# Substitutions in a nanobody against the LeuA allosteric domain

A protein surface that mixes hydrophobic and charged side chains poses a double problem: a binder must cover the oily groups without burying any charge that lacks a partner. The site here was such a surface, formed by helices and strands of an alphaproteobacterial protein containing the allosteric (dimerisation) domain of 2-isopropylmalate synthase, LeuA.

Target sequence: MRRYAVYIDEMRLVDFKVRILNSGTEAVTRVTIESMDGEGRSWRTIGVNANIVVASLEALLDAVNYKLLRDGASADPESKPA

Starting nanobody: EVQLVESGGGLVEAGGSLRLSCVASGLDFEFLHMAWFRQVPGQEREFVSHISAAGRFTYYADSVKGRFTISRDNAKNAMYLQMNELKPDDTAVYYCAATLFNFDDVDNPDRYMFWGQGTQVTVSS

Predicted starting complex, target first:
């Protein structure tokens, strides 16, 4: 059984929202992604970029990386405590 | 290993001003989304303010909006909270908090991964 596969399989995306933000002289796209684990805990991450694809990737990467870090998978085994 | 150290708390009369500072070490500050929370003994932590990693977006609790200003100086690895028009209800321990991820619910303390030890702010009437 792979640890990363177990952590990822317990995650799904349950909402995706897009808004245009105007901040002074610039307009950007704000993407919100809501994710849920197998225990029903949810979290919402955002990405902000003029390009909606980049904003979506930023929100998604944060959602996945938070899940992995929260659940204790992914620490570089070579980094420190050993 | 990430350490957040608050300073600038103290005793001030109602209507006065204080400036809180939070200095971070042990991680690249430019990647940290930062917030201030406050807590009165016997109560849950209350969201005060949040600033995004690049400083581009700021958020405030309704109770402090217009009176408090959050800012950051990434060159100094520091975040600040300028508190004006202080009221006795602002009396609390103020905590610096940080997270690596850009959450929508910035007022949720469970999203923050690193916390300072707190600095006391006391506003006398």
């Amino acid at each position: 059984m792979r640890r990363y596969a177990v952590y990822i399989d317990e995650m799904r995306l349950v909402d995706f929202k897009v808004r245009i933000l105007n901040s002074g002289t610039e307009a950007v796209t704000r993407v919100t992604i809501e994710s849920m684990d197998g225990e029903g805990r949810s979290w919402r991450t955002i990405g902000v970029n003029a390009n909606i694809v980049v904003a979506s990737l930023e929100a998604l990467l944060d959602a996945v990386n938070y899940k992995l870090l929260r659940d204790g998978a992914s620490a570089d085994p070579e980094s420190k405590p050993a | 290993e990430v350490q957040l150290v608050e300073s600038g708390g103290g005793l001030v009369e109602a209507g006065g001003s204080l400036r809180l500072s939070c200095v971070a070490s042990g991680l690249d500050f430019e990647f940290l989304h930062m917030a201030w929370f406050r807590q009165v003994p016997g109560q849950e932590r209350e969201f005060v303010s949040h600033i995004s990693a690049a400083g581009r977006f700021t958020y405030y609790a309704d109770s402090v909006k217009g009176r408090f200003t959050i800012s950051r100086d990434n060159a100094k690895n520091a975040m600040y909270l300028q508190m004006n028009e202080l009221k006795p209800d602002d009396t609390a321990v103020y905590y610096c908090a940080a997270t690596l991820f850009n959450f929508d619910d910035v007022d949720n303390p469970d999203r923050y991964m690193f916390w300072g030890q707190g600095t006391q702010v006391t506003v006398s009437s």

All structures were computed, and every effect on binding was estimated from those models rather than measured. Residues are numbered sequentially along each chain, not by an antibody scheme. Every substitution was made in the nanobody, and each trial was compared with the parent, meaning the best design up to that point.

The starting model met the target mainly through its CDR3 loop, with CDR2 alongside.

## Trial 1: Asp105→Gln

Following Asp105→Gln, the nanobody was predicted to bind far less tightly. In the parent, this CDR3 aspartate only grazed the target's Arg44, yet the variant could not be placed reliably on the target. So faint a contact does not explain the loss, though the aspartate may have supported the loop's shape or complemented the nearby positive charge.

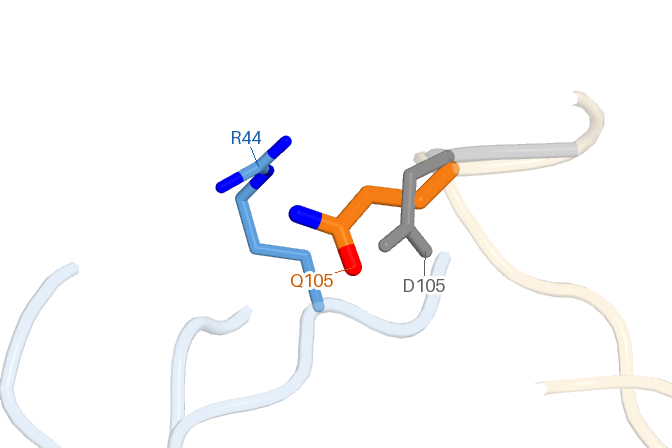
Asp105→Gln near Arg44, with the variant overlaid on the parent's pose, the old side chain in gray, the new one in orange and the target in blue. The close-ups each come from a single predicted structure, whose polar contacts are dashed; only those that persist from model to model count as bonds in the text.

## Trial 2: Ala54→Ser

Ala54→Ser was flagged as probably making no difference to predicted affinity. Neither residue at this CDR2 position kept a steady contact with the target, so the added hydroxyl had no evident partner there. The parent was kept.

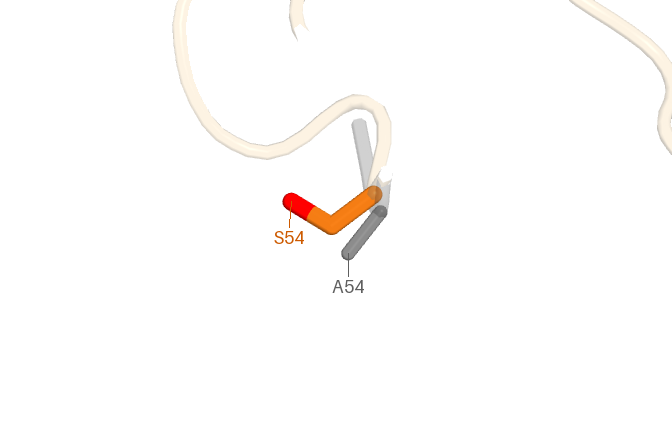
Ala54→Ser, with no target residue close enough to draw.

## Trial 3: Phe101→Ser, Asn102→Lys and Asp104→Ser

Versus the parent, the variant with Phe101→Ser, Asn102→Lys and Asp104→Ser was predicted to bind far worse, and it had no dependable pose. In the parent's CDR3, Phe101 lay against the target's helical residues Asp62, Asn65, Tyr66 and Leu69. Asn102 paired its backbone with that of the target's Ile46, while Asp104 formed salt bridges with the target's Arg30 and Arg44. An aromatic ring and a negative charge vanished as a positive charge arrived, so no single cause could be identified.

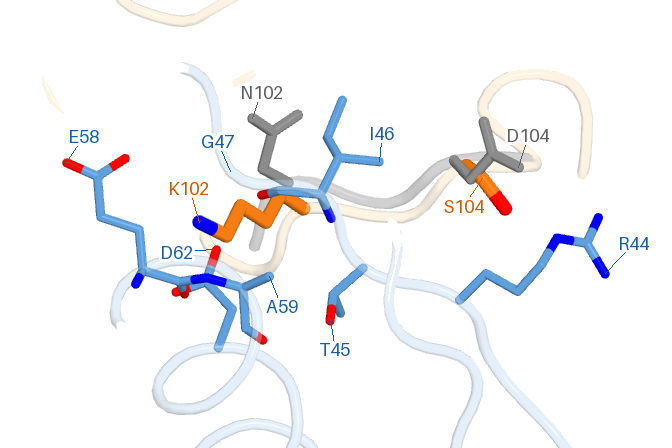
Asp104→Ser and Asn102→Lys overlaid on the parent's pose, near target residues including Arg44, Ile46 and Asp62.

## Trial 4: Phe101→Lys, Asn102→Phe and Phe103→Ser

In the variant with Phe101→Lys, Asn102→Phe and Phe103→Ser, the modelled association was much weaker than in the parent, and no credible complex emerged. The parent's Phe103 had rested against the target's Trp43, Thr45 and Tyr66. Both original rings were now gone, and a new one between their positions evidently did not compensate, though the three effects could not be separated.

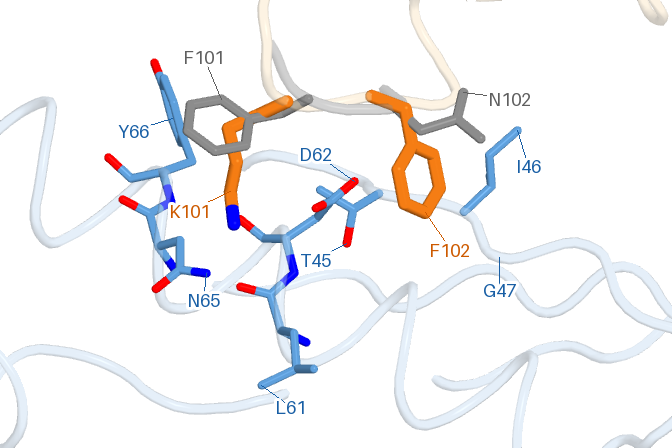
Asn102→Phe and Phe101→Lys overlaid on the parent's pose, near target residues including Ile46, Asp62, Asn65 and Tyr66.

## Trial 5: Phe31→Leu

Following Phe31→Leu, the nanobody was expected to bind about as tightly as the parent. This CDR1 position had no lasting contact with the target before or after, which probably explains why a smaller hydrophobic side chain served equally well. The parent stayed unchanged.

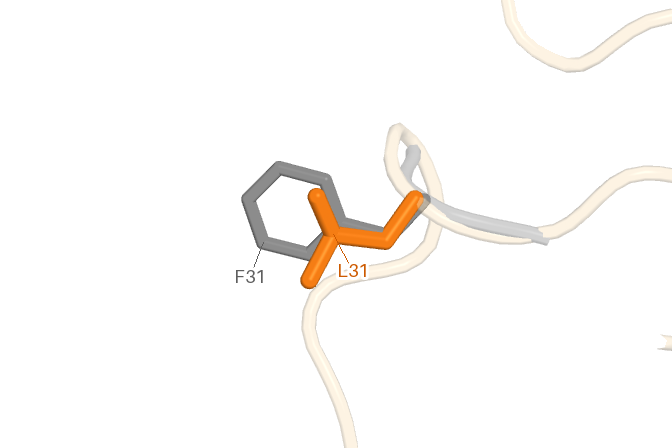
Phe31→Leu, with no target residue near enough to show.

## Trial 6: Phe31→Leu, Asn102→Leu and Asp104→Glu

Together, Phe31→Leu, Asn102→Leu and Asp104→Glu were flagged as a predicted affinity gain, and all three passed into the new parent. Leu31 still stayed clear of the target. Leu102 preserved the backbone hydrogen bonds to the target's Ile46 and Asp62 while setting a hydrophobic side chain against Ile46. Glu104 kept its backbone bond and salt bridge with the target's Arg44, but lost Arg30 and Thr32.

Elsewhere, the nanobody's Phe57 left the target's Leu21, and its Arg111 left the target's Ser42 and Trp43. A better hydrophobic match at position 102 might have outweighed these losses. Since Phe31→Leu alone had been neutral, the CDR3 pair was the likelier source of the gain, but neither member was isolated.

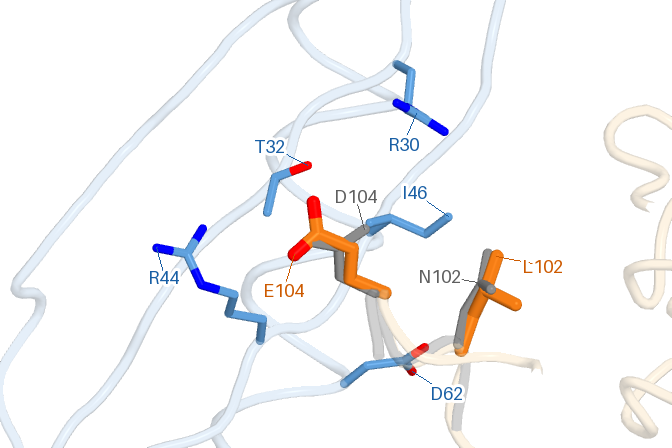
Asp104→Glu and Asn102→Leu with the target's Arg30, Thr32, Arg44, Ile46 and Asp62.

## Trial 7: Gly26→Met, Leu27→Val and Phe103→Glu

Versus the new parent, Gly26→Met, Leu27→Val and Phe103→Glu gave far worse predicted binding, with no trustworthy pose. The two CDR1 positions had made no steady target contact. Suspicion therefore fell on Glu103, which put a carboxylate where a ring had met the target's Trp43 and Tyr66, although an effect on CDR1 shape could not be excluded.

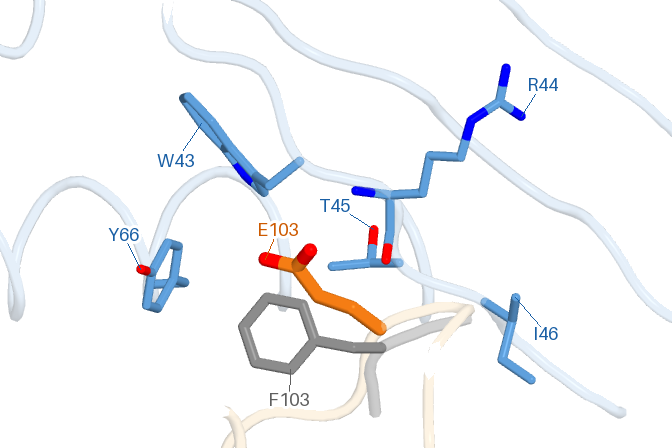
Phe103→Glu overlaid on the parent's pose, near target residues including Trp43, Thr45 and Tyr66.

## Trial 8: Leu100→Asn, Phe101→Leu and Glu104→Arg

In the variant with Leu100→Asn, Phe101→Leu and Glu104→Arg, computed binding was much weaker, and the placement was uncertain. Leu100 had only brushed the target's Asp62, but the other two positions had been closely engaged. Leucine offered the helix less surface than phenylalanine, and arginine brought a like charge toward the target's Arg44. Either could have contributed.

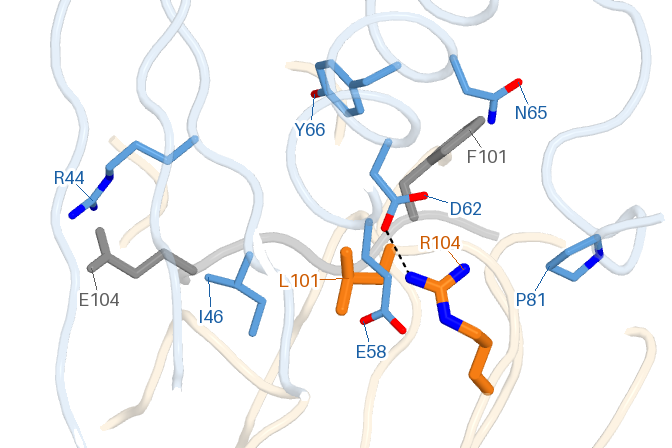
Phe101→Leu and Glu104→Arg, with target residues including Arg44, Asp62, Asn65 and Tyr66.

## Trial 9: Phe103→Tyr

Following Phe103→Tyr, the nanobody was predicted to bind far less tightly, and the model no longer placed it with confidence. The only addition was a hydroxyl. The space among the target's Trp43, Thr45 and Tyr66 may have been too tight for it, or offered no hydrogen bond to repay its loss of water. Even a conservative substitution can be costly at a closely fitted position.

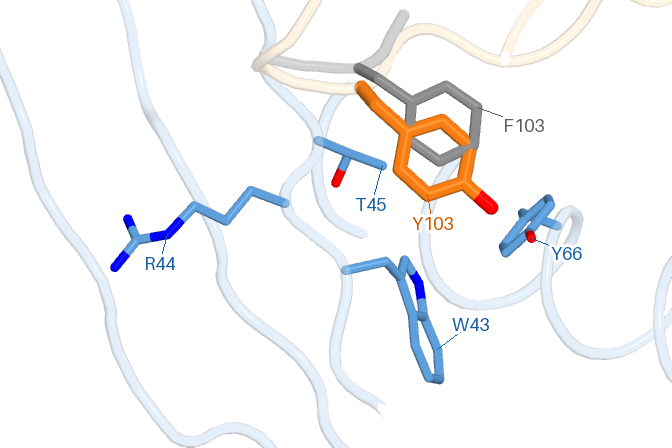
Phe103→Tyr overlaid on the parent's pose, beside the target's Trp43, Arg44, Thr45 and Tyr66.

## Trial 10: Leu102→Glu

Leu102→Glu was flagged as a predicted affinity loss. Glutamate retained the backbone bonds to the target's Ile46 and Asp62 and still touched Ile46, while the nanobody's Arg111 regained the target's Ser42 and Trp43. The cost therefore probably lay in side-chain chemistry: a carboxylate is a poor neighbour for both an isoleucine and another acid.

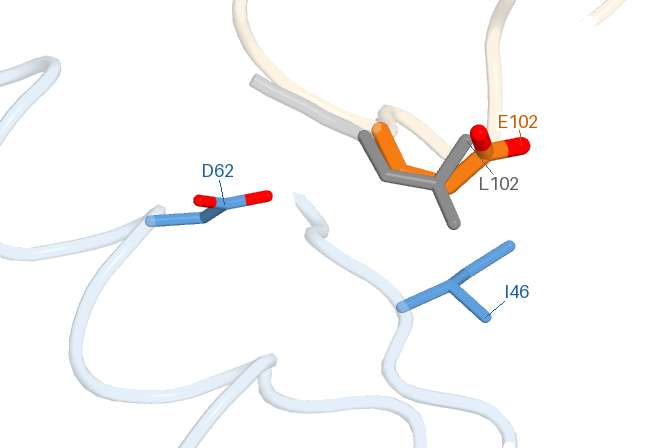
Leu102→Glu beside the target's Ile46 and Asp62.

## Trial 11: Phe57→Tyr

Versus the parent, Phe57→Tyr was predicted to bind better, and it was carried forward. In CDR2, Phe57 had lain against the target's Ile46 and Val48. Tyrosine kept those contacts, reached the target's Leu21 and Arg30, and formed a hydrogen bond with Arg30. The same hydroxyl that had been costly at position 103 apparently found a polar partner here, at the edge of a hydrophobic patch.

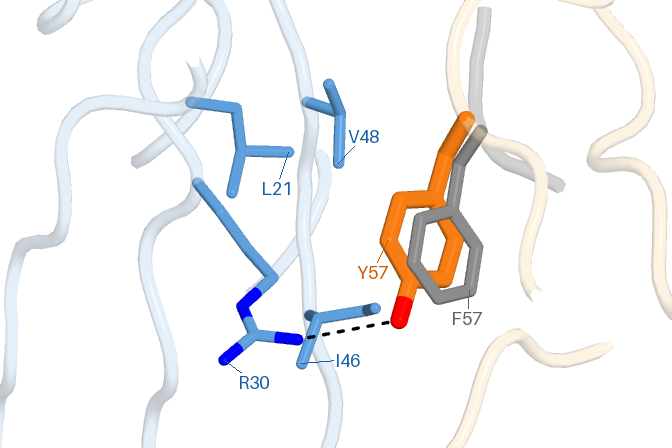
Phe57→Tyr with the target's Leu21, Arg30, Ile46 and Val48.

## Trial 12: Arg56→Asn

In the Arg56→Asn variant, the modelled association was stronger than in the parent, so it became the next parent. This CDR2 arginine had formed a salt bridge with the target's Glu58. Asparagine gave that up, instead settling against the target's Val48 and hydrogen-bonding to its backbone. A short, close-fitting polar group may have been worth more than an ion pair made by a long, flexible side chain.

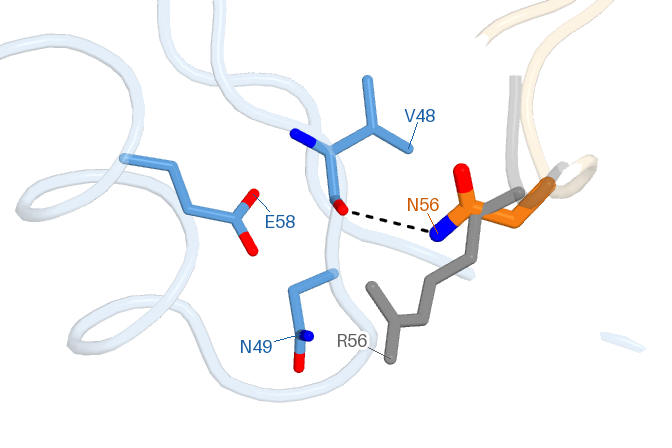
Arg56→Asn with the target's Val48, Asn49 and Glu58.

## Trial 13: Leu100→Val

Following Leu100→Val, the nanobody was expected to bind about as tightly as the parent. Both side chains only skimmed the target's Asp62, so shortening this CDR3 residue apparently removed little of value. Leucine was retained.

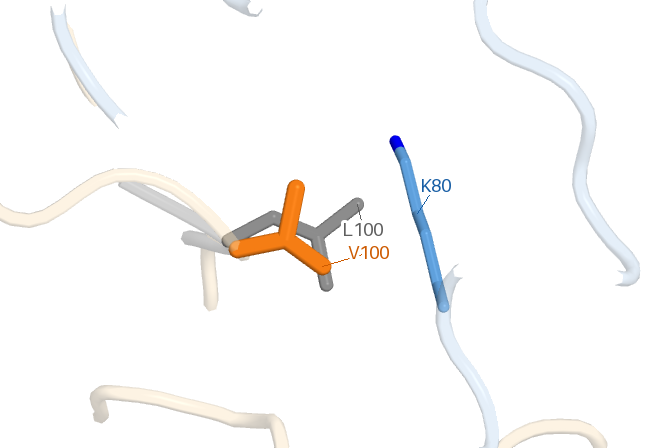
Leu100→Val, shown with the target's Lys80.

## Trial 14: Leu102→Arg

Leu102→Arg was flagged as a large predicted affinity loss. Arginine kept the backbone bonds and the contact with the target's Ile46, and also reached Val48, but the pose shifted. The nanobody's Asn56 lost its hold on the target's Val48, and Tyr57 lost the target's Leu21. Contacts gained by the nanobody's Arg111 and Met113 did not compensate. The long, charged side chain may have crowded CDR2 off its patch. With glutamate also disfavoured, position 102 seemed to suit an uncharged residue.

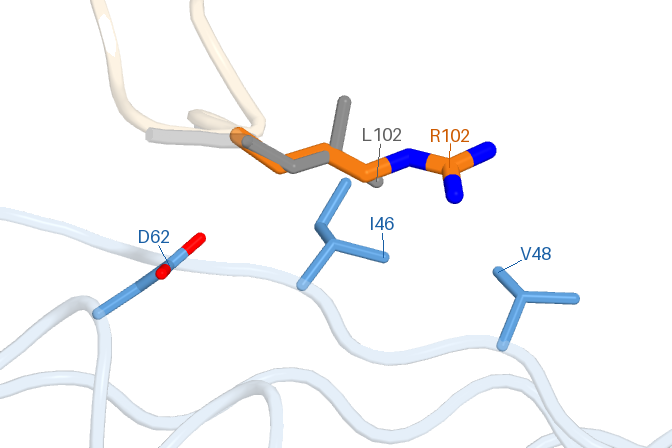
Leu102→Arg with the target's Ile46, Val48 and Asp62.

## Trial 15: Phe101→Trp

Versus the parent, Phe101→Trp was predicted to bind worse. Tryptophan met the same target residues as phenylalanine: Asp62, Asn65, Tyr66 and Leu69. The contacts thus gave no explanation, although the larger ring may have fitted the helix less comfortably.

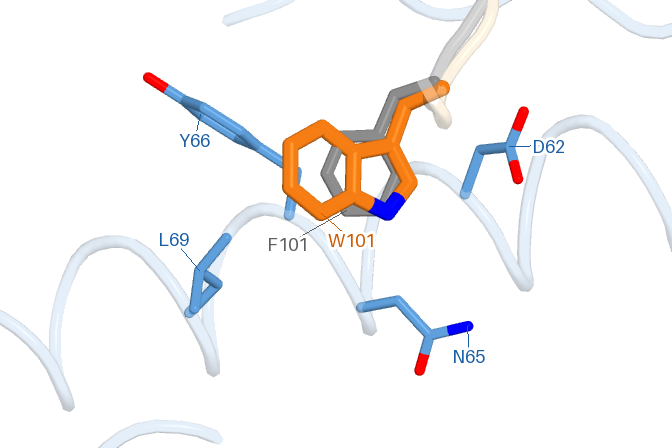
Phe101→Trp against the target's Asp62, Asn65, Tyr66 and Leu69.

## Trial 16: Tyr57→Leu, Phe101→Asn and Phe103→His

In the variant with Tyr57→Leu, Phe101→Asn and Phe103→His, predicted binding was much weaker, and no reliable pose was found. Leucine could not supply the hydrogen bond to the target's Arg30, while asparagine and histidine put smaller, polar groups where rings had flanked the target's Tyr66. The share of each was unknown.

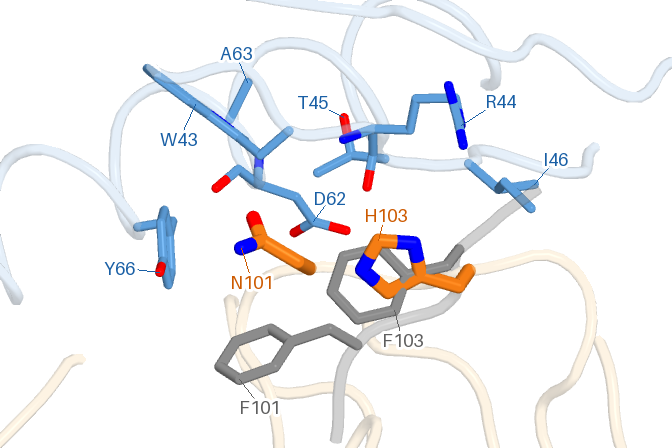
Phe103→His and Phe101→Asn, with target residues including Trp43, Thr45, Asp62 and Tyr66.

## Trial 17: Tyr57→Asp, Phe101→Ala and Phe103→Trp

Following Tyr57→Asp, Phe101→Ala and Phe103→Trp, the nanobody was predicted to bind far less tightly, without a convincing placement. Aspartate brought charge to the target's Leu21, Ile46 and Val48 patch, alanine removed the ring from the helix, and tryptophan enlarged a position that had not tolerated tyrosine. Any of these might have been responsible.

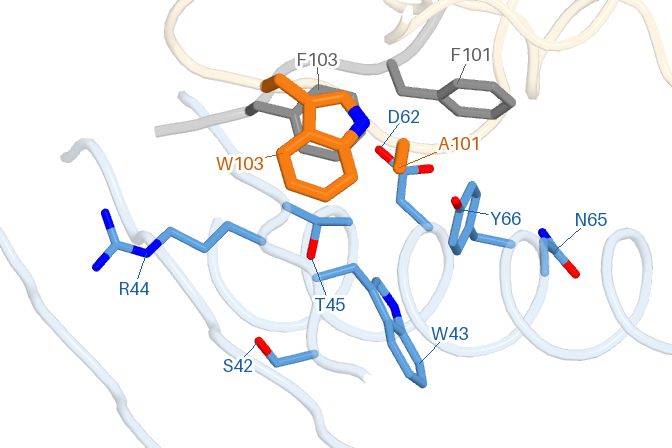
Phe103→Trp and Phe101→Ala, with target residues including Trp43, Thr45, Asn65 and Tyr66.

## Trial 18: Asn56→Ser

Asn56→Ser was flagged as a predicted affinity loss. Serine preserved the hydrogen bond to the backbone of the target's Val48 but no longer nestled against that residue. This suggested that asparagine's advantage came from its fit as well as its hydrogen bond.

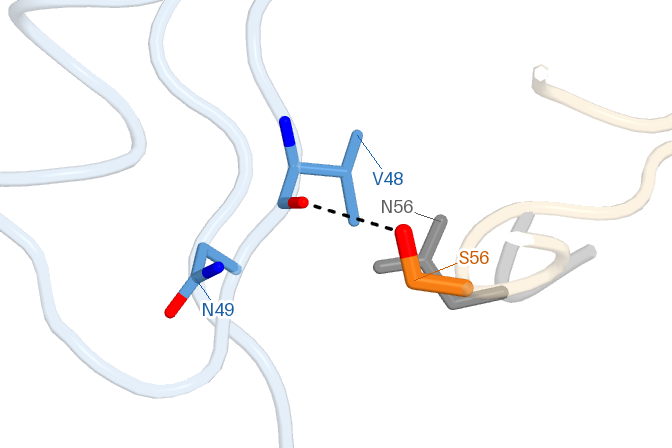
Asn56→Ser beside the target's Val48 and Asn49.

## Trial 19: Tyr57→Arg

Versus the parent, Tyr57→Arg was predicted to bind far worse. Arginine lost the target's Leu21, Arg30 and Ile46 and only grazed Val48, from which the neighbouring Asn56 also detached. The nanobody's Arg111 and Met113 again gained contacts without rescuing the result. Removing the ring and bringing a positive charge toward the target's Arg30 probably loosened CDR2.

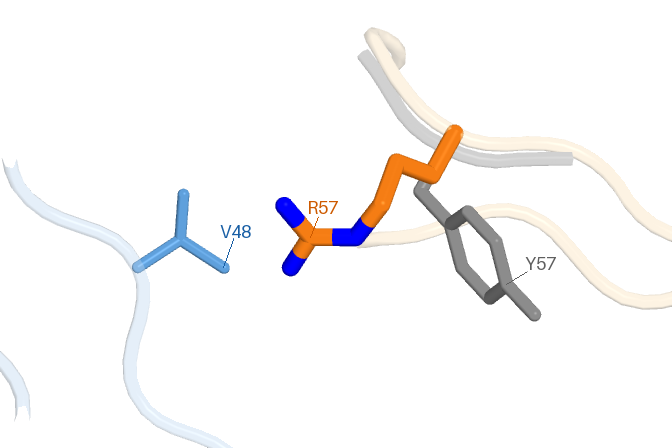
Tyr57→Arg near the target's Val48, with the parent overlaid on the variant's pose.

## The final design

The best design overall came from trial 12 and carried Phe31→Leu, Arg56→Asn, Phe57→Tyr, Asn102→Leu and Asp104→Glu. It was predicted to bind far better than the starting nanobody, although its modelled interface was only moderately confident.

Final nanobody: EVQLVESGGGLVEAGGSLRLSCVASGLDFELLHMAWFRQVPGQEREFVSHISAAGNYTYYADSVKGRFTISRDNAKNAMYLQMNELKPDDTAVYYCAATLFLFEDVDNPDRYMFWGQGTQVTVSS

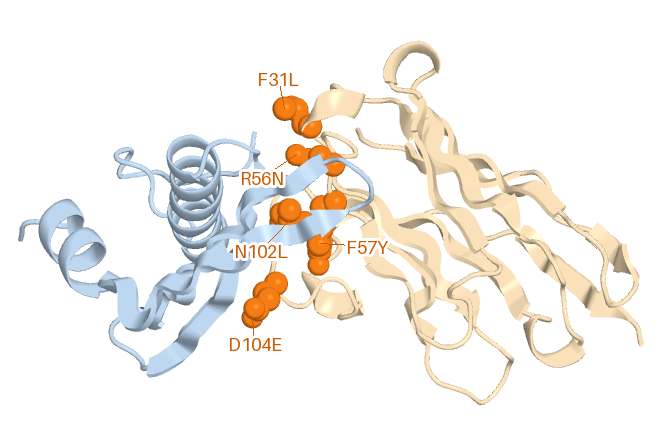
The whole final complex, with the target in pale blue, the nanobody in pale orange and the side chains that differ from the start as orange spheres.

## What the target wants from a binder

In CDR3, the predictions favoured phenylalanine at position 101, against the target's helix, and at 103, among the target's Trp43, Thr45 and Tyr66. Between them, they favoured an uncharged residue such as Leu102, with its backbone bonded to the target's Ile46 and Asp62. An acid at 104 paired with the target's Arg44, and in the final model Glu104 also touched the target's Thr32 and Ile46. Asp105 was worth keeping despite its faint contact.

In CDR2, the predictions favoured Tyr57, which covered the target's Leu21, Ile46 and Val48 while hydrogen-bonding to Arg30, and Asn56, which both fitted against Val48 and bonded to its backbone. The modest changes tried at nanobody positions 31, 54 and 100 mattered little.

The models argued against larger rings at 101 or 103, either charge at 102, arginine at 57, and replacing several aromatic anchors at once. They also gave no reason to chase extra contacts through the nanobody's Arg111 or Met113, which reappeared in variants predicted to bind more weakly.